# Designing a minibinder against an Okeania oxidoreductase

The target is an NADP-dependent oxidoreductase domain-containing protein from unclassified Okeania.

Target sequence: MGGIGDIGVSNFNIQHLQLLKHSPPKWNQFEISPFLQRRELVNYCHRQGIQIVAHSPLVKGQKLDTPELITIANNCGCTPAQLLLAWSVHRGFVTIPCSSKREHLQANLDTKEIMLPTEVMQQLDGFEESYATHPQHC

Starting 68-residue minibinder: QRYTFTFEPYEGDEDEPEILTVVLLNPPSEEAARAAARRIFKEVFGDLGDDSPIYLSSVELEPEDDDQ

Backbone model:
Amino acid sequence: MGGIGDIGVSNFNIQHLQLLKHSPPKWNQFEISPFLQRRELVNYCHRQGIQIVAHSPLVKGQKLDTPELITIANNCGCTPAQLLLAWSVHRGFVTIPCSSKREHLQANLDTKEIMLPTEVMQQLDGFEESYATHPQHC
Amino acid sequence: QRYTFTFEPYEGDEDEPEILTVVLLNPPSEEAARAAARRIFKEVFGDLGDDSPIYLSSVELEPEDDDQ
């Protein structure tokens, strides 16, 4: 109940967050997906209790044609987009609709019944390639 | 009430840092929001003077009801 309300940030890296350790933000929003996993930043945010808000969890559609992703999605009985979103949900990230409540609602409805076995998560965790749709420097 | 403070790097650096934002939800006043954002920026980048590698490029105020 501080006198300032809730404070969040976007695109802050570990060095920025370390300088805020006395009053860490409640959330940090940044681009993250199986193709850009930011493992050190994720671990730091989790250790500090900072909620991660996933920006562009579907990679703006740019990786939906990846053959291995399509194969995994078919084996799971879902679409590549659903698989990407389920990965973020399984990792505990919050996804916020950019411009539409309807889009967020549909994604939640489609994804909530998708179980990702450990083997599938391990396959998706292997997709790391530092693929950013926004300018770098995180 | 939501206040969004956007900080942009100066042009001309090949390794430009990201555009950074600080968001305050429901601060008691605009003055309090600006003070909190300035404090956060100062802790991360030092004084908001001419030597900073990044500058405050915009401040947005959004009413809570417009998001509904």

All structures and binding changes described here are computed predictions, not laboratory measurements.

## The helix and loops of the binder

The predicted outcome for L25A+I40L, compared with the starting sequence, is a large loss. In the parent, L25 makes a backbone hydrogen bond with target D6 and rests against D6 and W27, while I40, in the first helix, meets target I7 and L20. The variant has no reliable bound structure. Alanine removes most of a hydrophobic side chain and leucine changes the shape of another, but their effects cannot be separated.

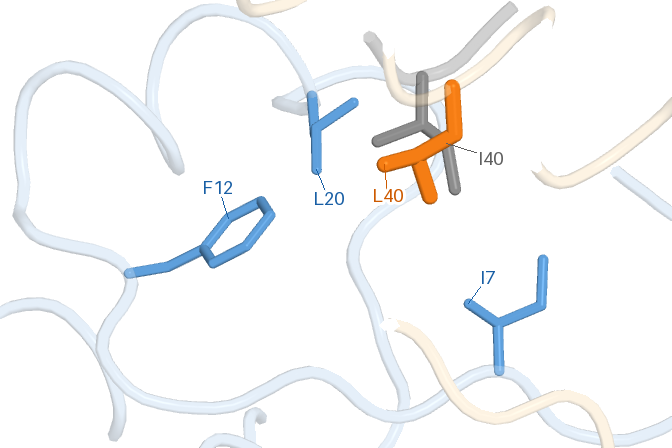
I40L beside target I7, F12 and L20, with the old side chain in gray, the new one in orange and target residues in blue. The close-ups each come from a single predicted structure, whose polar contacts are dashed; the text counts only contacts that most of the models share.

P27M produces looser predicted binding than the parent sequence. This loop proline only grazes target I4, and methionine just brushes G3 and G5. Next door, binder P28 loses its packing against I4. Proline restricts the backbone, so in this parent it may help position its neighbor.

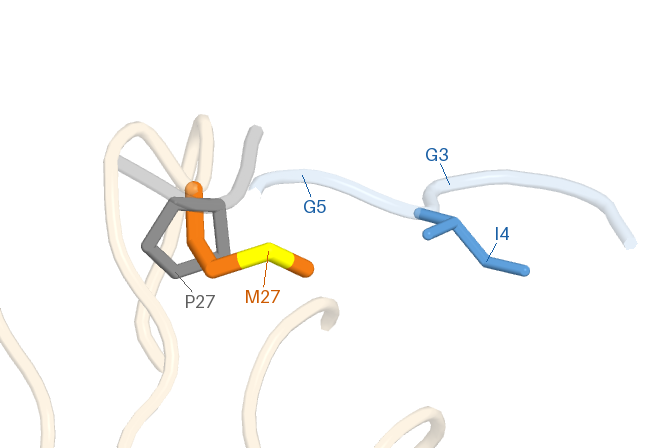
P27M with target G3, I4 and G5.

E16K+E18D+A33V is expected to weaken binding greatly. In the parent, loop residue E18 lies against target H137, while E16 and helical A33 only skim target Q136 and I4, respectively. The substitutions reverse a charge, shorten a side chain and add bulk to the helix. With no dependable model of the complex, the cause remains open.

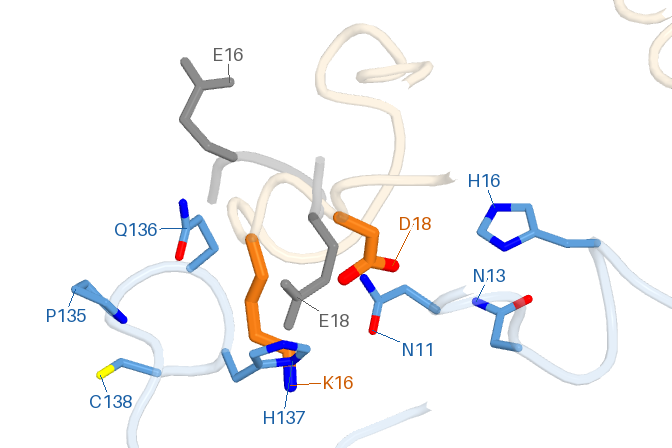
E18D and E16K near target N11, Q136 and H137.

Carrying P28D+A33L, the binder is severely impaired in predicted binding. P28 packs against target I4 in the parent, with A33 at the fringe of that contact. Aspartate is a poor partner for isoleucine, and leucine may crowd the site. Both explanations are tentative, since the variant cannot be placed on the target with confidence.

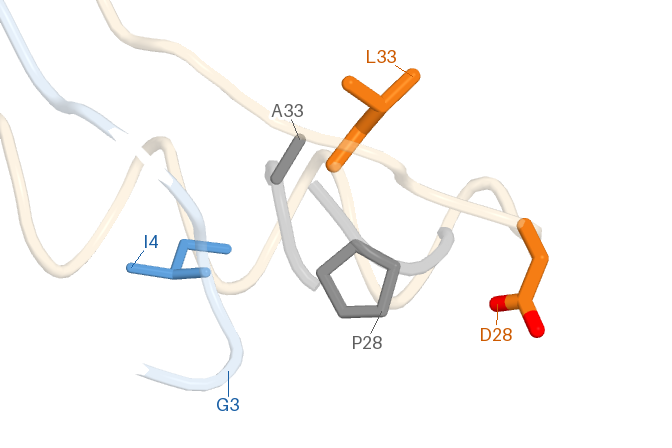
P28D and A33L near target G3 and I4, with the variant laid onto the parent's pose.

## The second strand and its neighbors

The modelled grip of the V23T variant tightens. Like valine, threonine pairs its backbone with target G8 and lies against W27. Elsewhere, binder I40 gains target F12, while binder E18 leaves H137. Threonine keeps the branched shape that suits a strand and adds a hydroxyl, though no new hydrogen bond explains the gain. V23T joins the parent sequence.

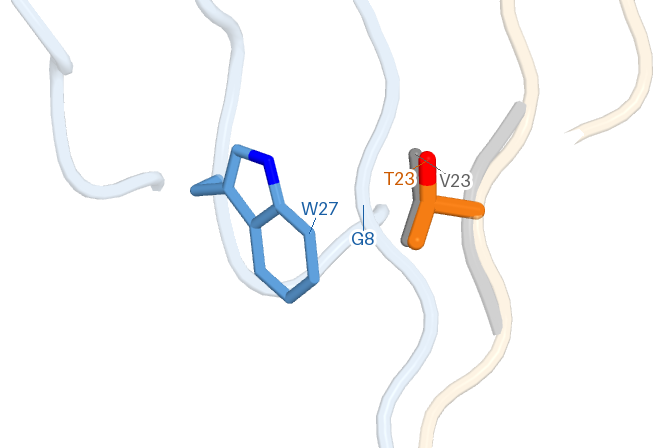
V23T with target G8 and W27.

The computed effect of L24W on target engagement is a reduction. Both side chains reach from the second strand to target I7, so the larger ring finds no new partner, and binder P28 loses target I4. Tryptophan may be bulky enough to disturb the adjoining loop.

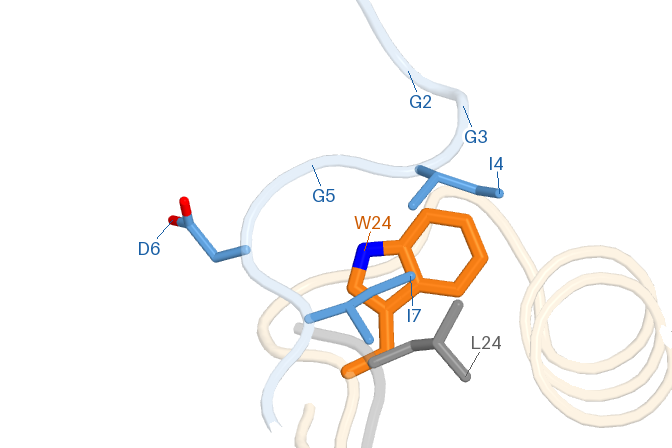
L24W beside the target segment from G2 to I7.

For L25F+I40K, the prediction is a large loss, and no convincing complex emerges. The parent's L25 sits against target D6 and W27, and its I40 among target I7, F12 and L20. Burying lysine's charge in that hydrophobic patch is probably costly, although the larger ring at position 25 may also contribute.

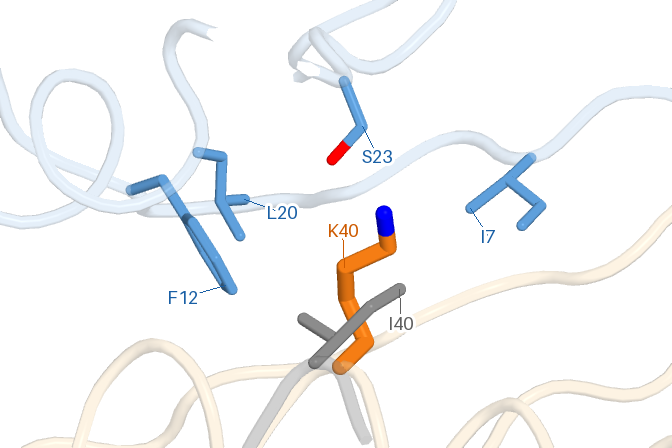
I40K with target I7, F12, L20 and S23.

L20P produces roughly equivalent predicted binding. The binder's leucine, on the second strand, touches target N11, F12 and H16, whereas proline keeps only F12. Binder V44 gains F12, and binder E18 reaches target H134 but also approaches the like charge of target E31. These changes may offset one another, and the parent keeps leucine.

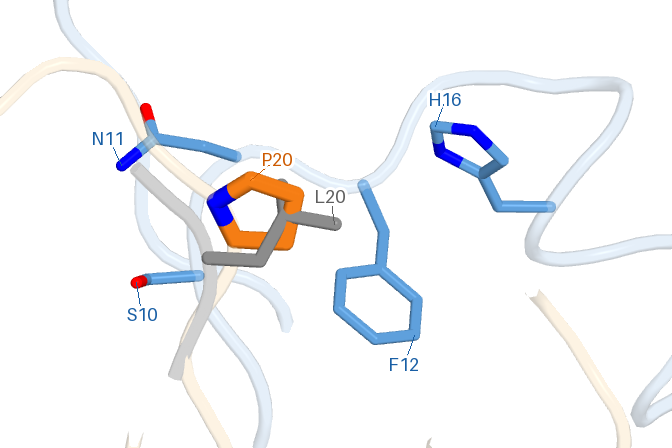
L20P with target S10, N11, F12 and H16.

I40V leaves modelled binding essentially unchanged. The shorter side chain gives up target I7 but still meets target F12 and L20. A slightly smaller branched hydrophobic residue appears sufficient for this patch, but with nothing gained, isoleucine stays.

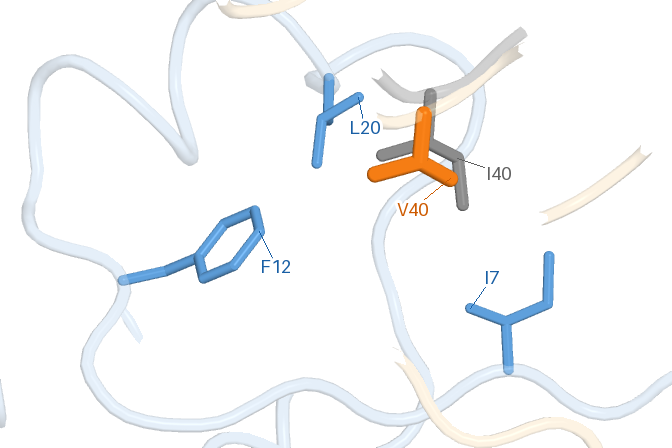
I40V with target I7, F12 and L20.

Carrying I19E+L20N+T21S, the binder is about the same in predicted binding. E19 keeps the backbone hydrogen bond to target N11 but loses isoleucine's contact with H137. N20 stays against target F12, loses H16 and hydrogen bonds to the backbone of N11. S21 preserves backbone pairing and a side-chain bond with target S10. The surviving backbone bonds may explain why this stretch tolerates polar residues. The parent is retained.

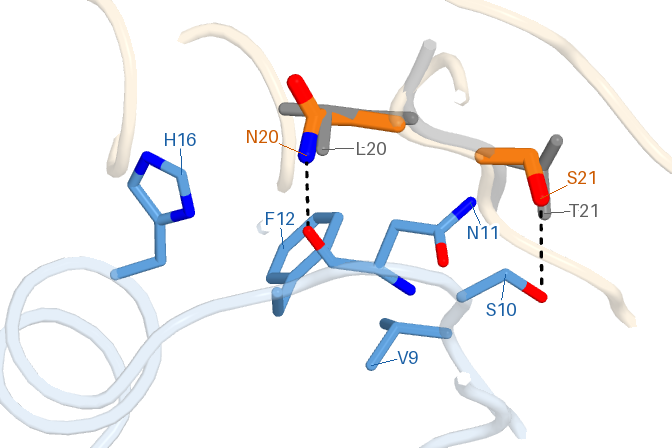
T21S and L20N with target S10, N11, F12 and H16.

## The helix end and the loop before the second strand

The grip of the E43R+F45H variant is predicted to tighten. On the first helix, E43 touches target L20, and the longer arginine reaches target L19 as well, plausibly through the nonpolar part of its side chain. F45 only grazes target H16, and histidine makes no lasting contact. Between them, binder V44 gains target F12. Neither substitution is tested alone, and both enter the parent sequence.

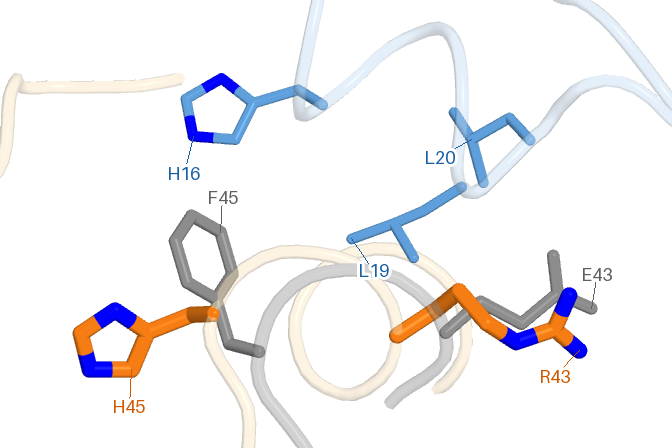
E43R and F45H with target H16, L19 and L20.

The computed effect of E8R+E18D+T21S+P27M is improved engagement. Where E18 only skims target N11 and Q136, aspartate hydrogen bonds to the backbone of H137. S21 keeps only its backbone pairing with target S10, and positions 8 and 27 have no stable target contact before or after. Binder V22 gains target I7 and F12, and L25 gains target K26, while L24 loses I7.

All four substitutions are carried forward, with no way to divide the credit. P27M is unfavorable alone in an earlier parent, so either its effect depends on context or the others outweigh it.

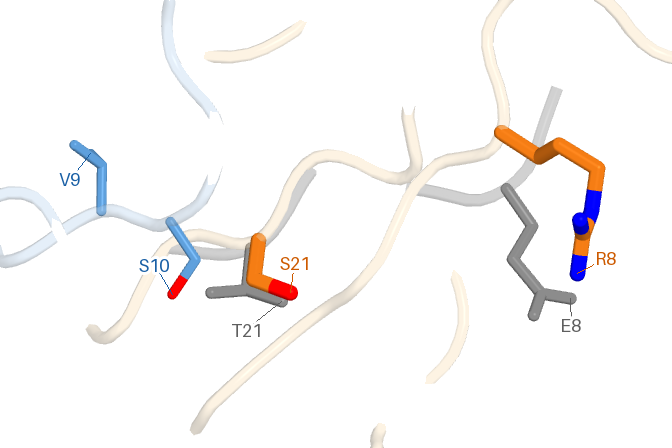
T21S and E8R, with target V9 and S10.

I19E comes out as a wash in predicted binding. The hydrogen bond from this loop position to target N11 uses the binder's backbone, which glutamate supplies as well as isoleucine. Binder R39 loses contact with target I4 at no evident cost. The parent stays as it is.

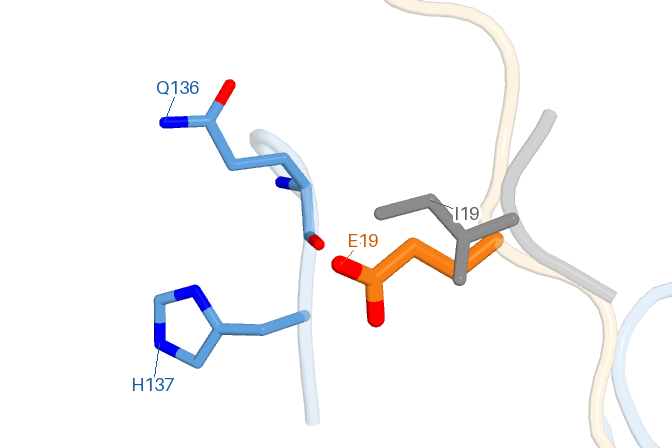
I19E near target Q136 and H137.

## The hydrophobic center and its surroundings

I19F+L20M+I40F produces looser modelled binding. F19 retains the backbone bond to target N11, while M20 keeps F12 and H16 but loses N11. F40 adds target V9 and L20 to isoleucine's contacts with I7 and F12. However, binder V22 loses F12, V44 loses H16 and R39 loses I4. The ring may gain its contacts by displacing its neighbors, though the other substitutions could share responsibility.

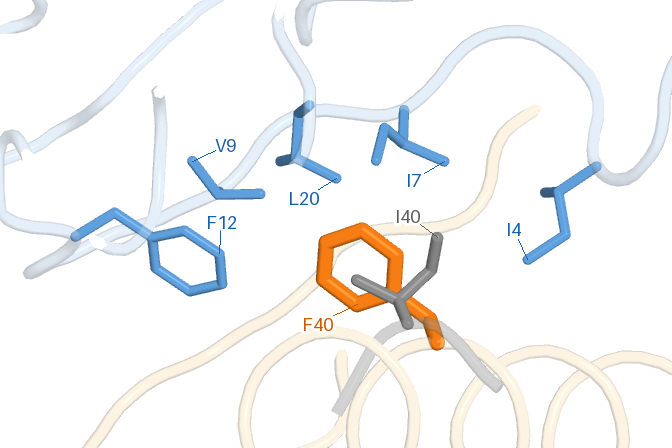
I40F among target I4, I7, V9, F12 and L20.

F7R is predicted to weaken binding. Neither side chain at this first-strand position holds any contact with the target. Binder R39 loses target I4, but that also happens harmlessly with I19E, so the contacts do not explain the result. Phenylalanine may instead support the binder's own fold.

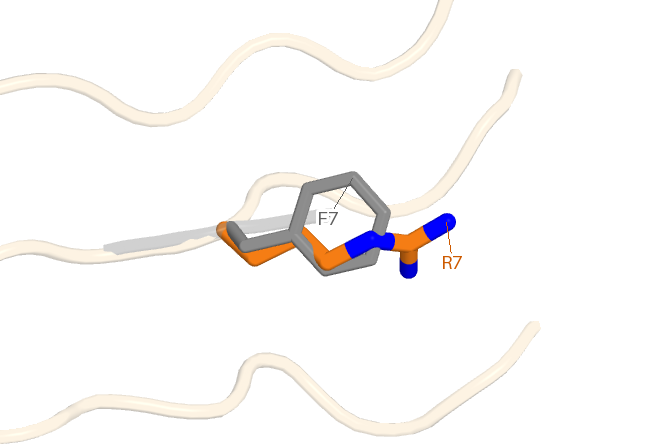
F7R, with no target residue close enough to be drawn.

Carrying P17S+L20I+L24A+R43L, the binder is strongly impaired in computed binding. Loop residue P17 rests on target H137, whereas serine only brushes Q136. I20 keeps target N11 and F12 but loses H16. Position 24 remains marginal to target D6 and I7, and position 43 still meets target L20. Binder S21 regains a side-chain bond to target S10, but V22, L25 and R39 lose target F12, K26 and I4, respectively. The loss may reflect packing that loosens in several places at once.

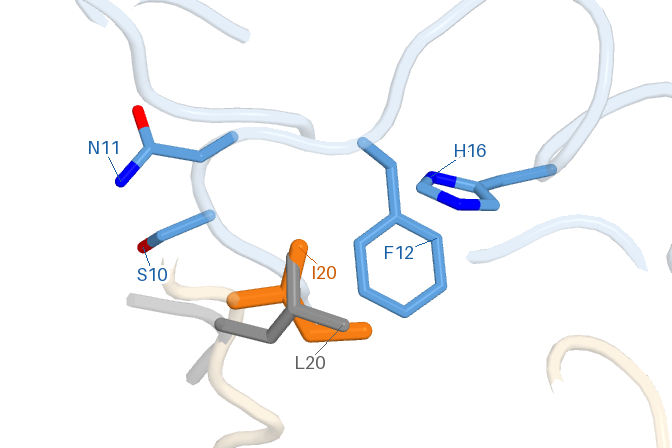
L20I with target S10, N11, F12 and H16.

## The loop facing H137 and the strand beyond it

The expected grip of the D18L+I19E+R43I variant tightens. L18 trades aspartate's hydrogen bond for packing against target H137, and E19 keeps the backbone bond to N11. Position 43 shifts from target L20 to L19, and binder E16 settles against target H134. Because I19E alone is neutral in this parent, the gain probably involves one or both new hydrophobic side chains, which suit a histidine ring and a leucine. All three substitutions join the parent sequence.

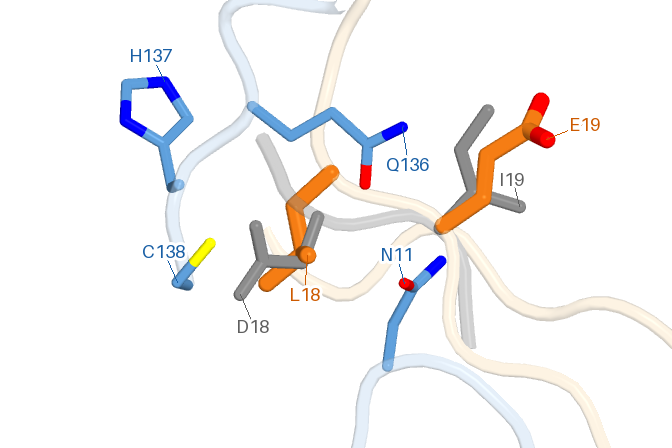
D18L and I19E with target N11, Q136, H137 and C138.

The effect of E14N+T23N on predicted engagement is a reduction. Loop residue E14 hydrogen bonds to target H137 and lies against it, while the shorter, neutral asparagine makes no steady contact. N23 still pairs with target G8 and touches W27, and now packs against G8 too. Binder A36 gains target I4, but E16 loses H134 and V22 loses I7 and F12. Either a released loop or asparagine's weaker preference for strands could be responsible.

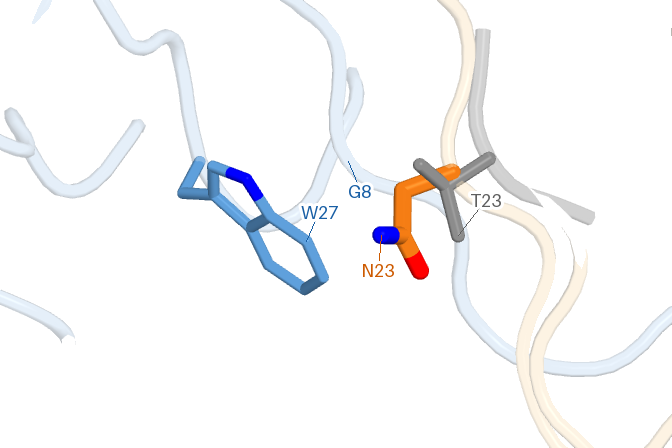
T23N with target G8 and W27.

For E16D+V22A+I40N, the modelled outcome is a large loss. D16 gives up target H134 and only grazes P135. On the second strand, A22 loses valine's contacts with target I7 and F12, merely skimming G8 and V9. N40 keeps target I7 but loses I4, F12 and L20. Shrinking one hydrophobic side chain and making another polar probably leaves their shared patch poorly covered, though the loop change may add to the cost.

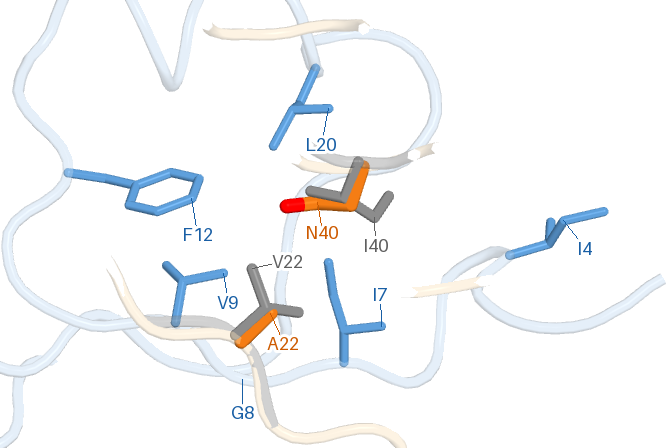
I40N and V22A among target I4, I7, G8, V9, F12 and L20.

## The resulting complex

The best design carries E8R+E18L+I19E+T21S+V23T+P27M+E43I+F45H relative to the start. Its interface is modelled with confidence, and its predicted binding is far better than that of the starting sequence.

Best sequence: QRYTFTFRPYEGDEDEPLELSVTLLNMPSEEAARAAARRIFKIVHGDLGDDSPIYLSSVELEPEDDDQ

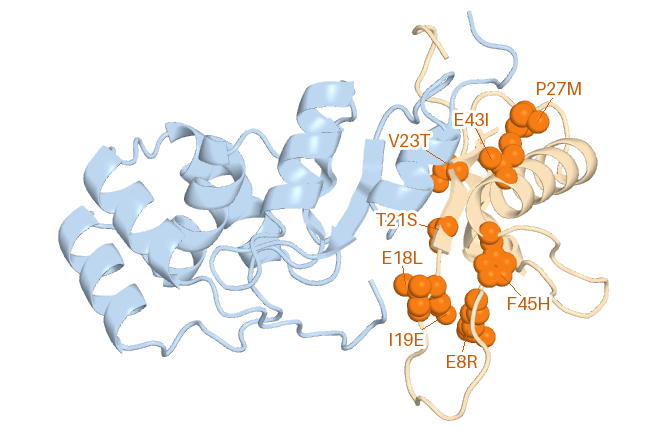
The whole final complex, with the target in pale blue, the binder in pale orange and side chains that differ from the start as orange spheres.

## What the target wants from a binder

The predictions favor a strand that pairs with the target's backbone, joining binder positions 21, 23 and 25 to target S10, G8 and D6, with the backbone of position 19 bonding to N11. Serine or threonine serves at 21, threonine outperforms valine at 23, and leucine at 25 covers target K26 and W27. Position 19 accepts isoleucine or glutamate.

They also favor closely fitted hydrophobic side chains over target I4, I7, F12, L19 and L20, supplied by binder V22, I40, I43 and V44. Position 40 accepts isoleucine or valine, while every design with another residue there fares worse, always alongside other substitutions. Binder L20 adds contacts with target N11, F12 and H16 but tolerates some replacement. At the edge, the favored loop places E14 and L18 against target H137 and E16 against H134.

The predictions argue against tryptophan at 24 and against arginine at 7, even though that position lies away from the target. Less directly, because the evidence comes from combined substitutions, they discourage charged, polar or bulky residues at 40, shrinking V22, replacing L25 and shortening the glutamates at 14 and 16.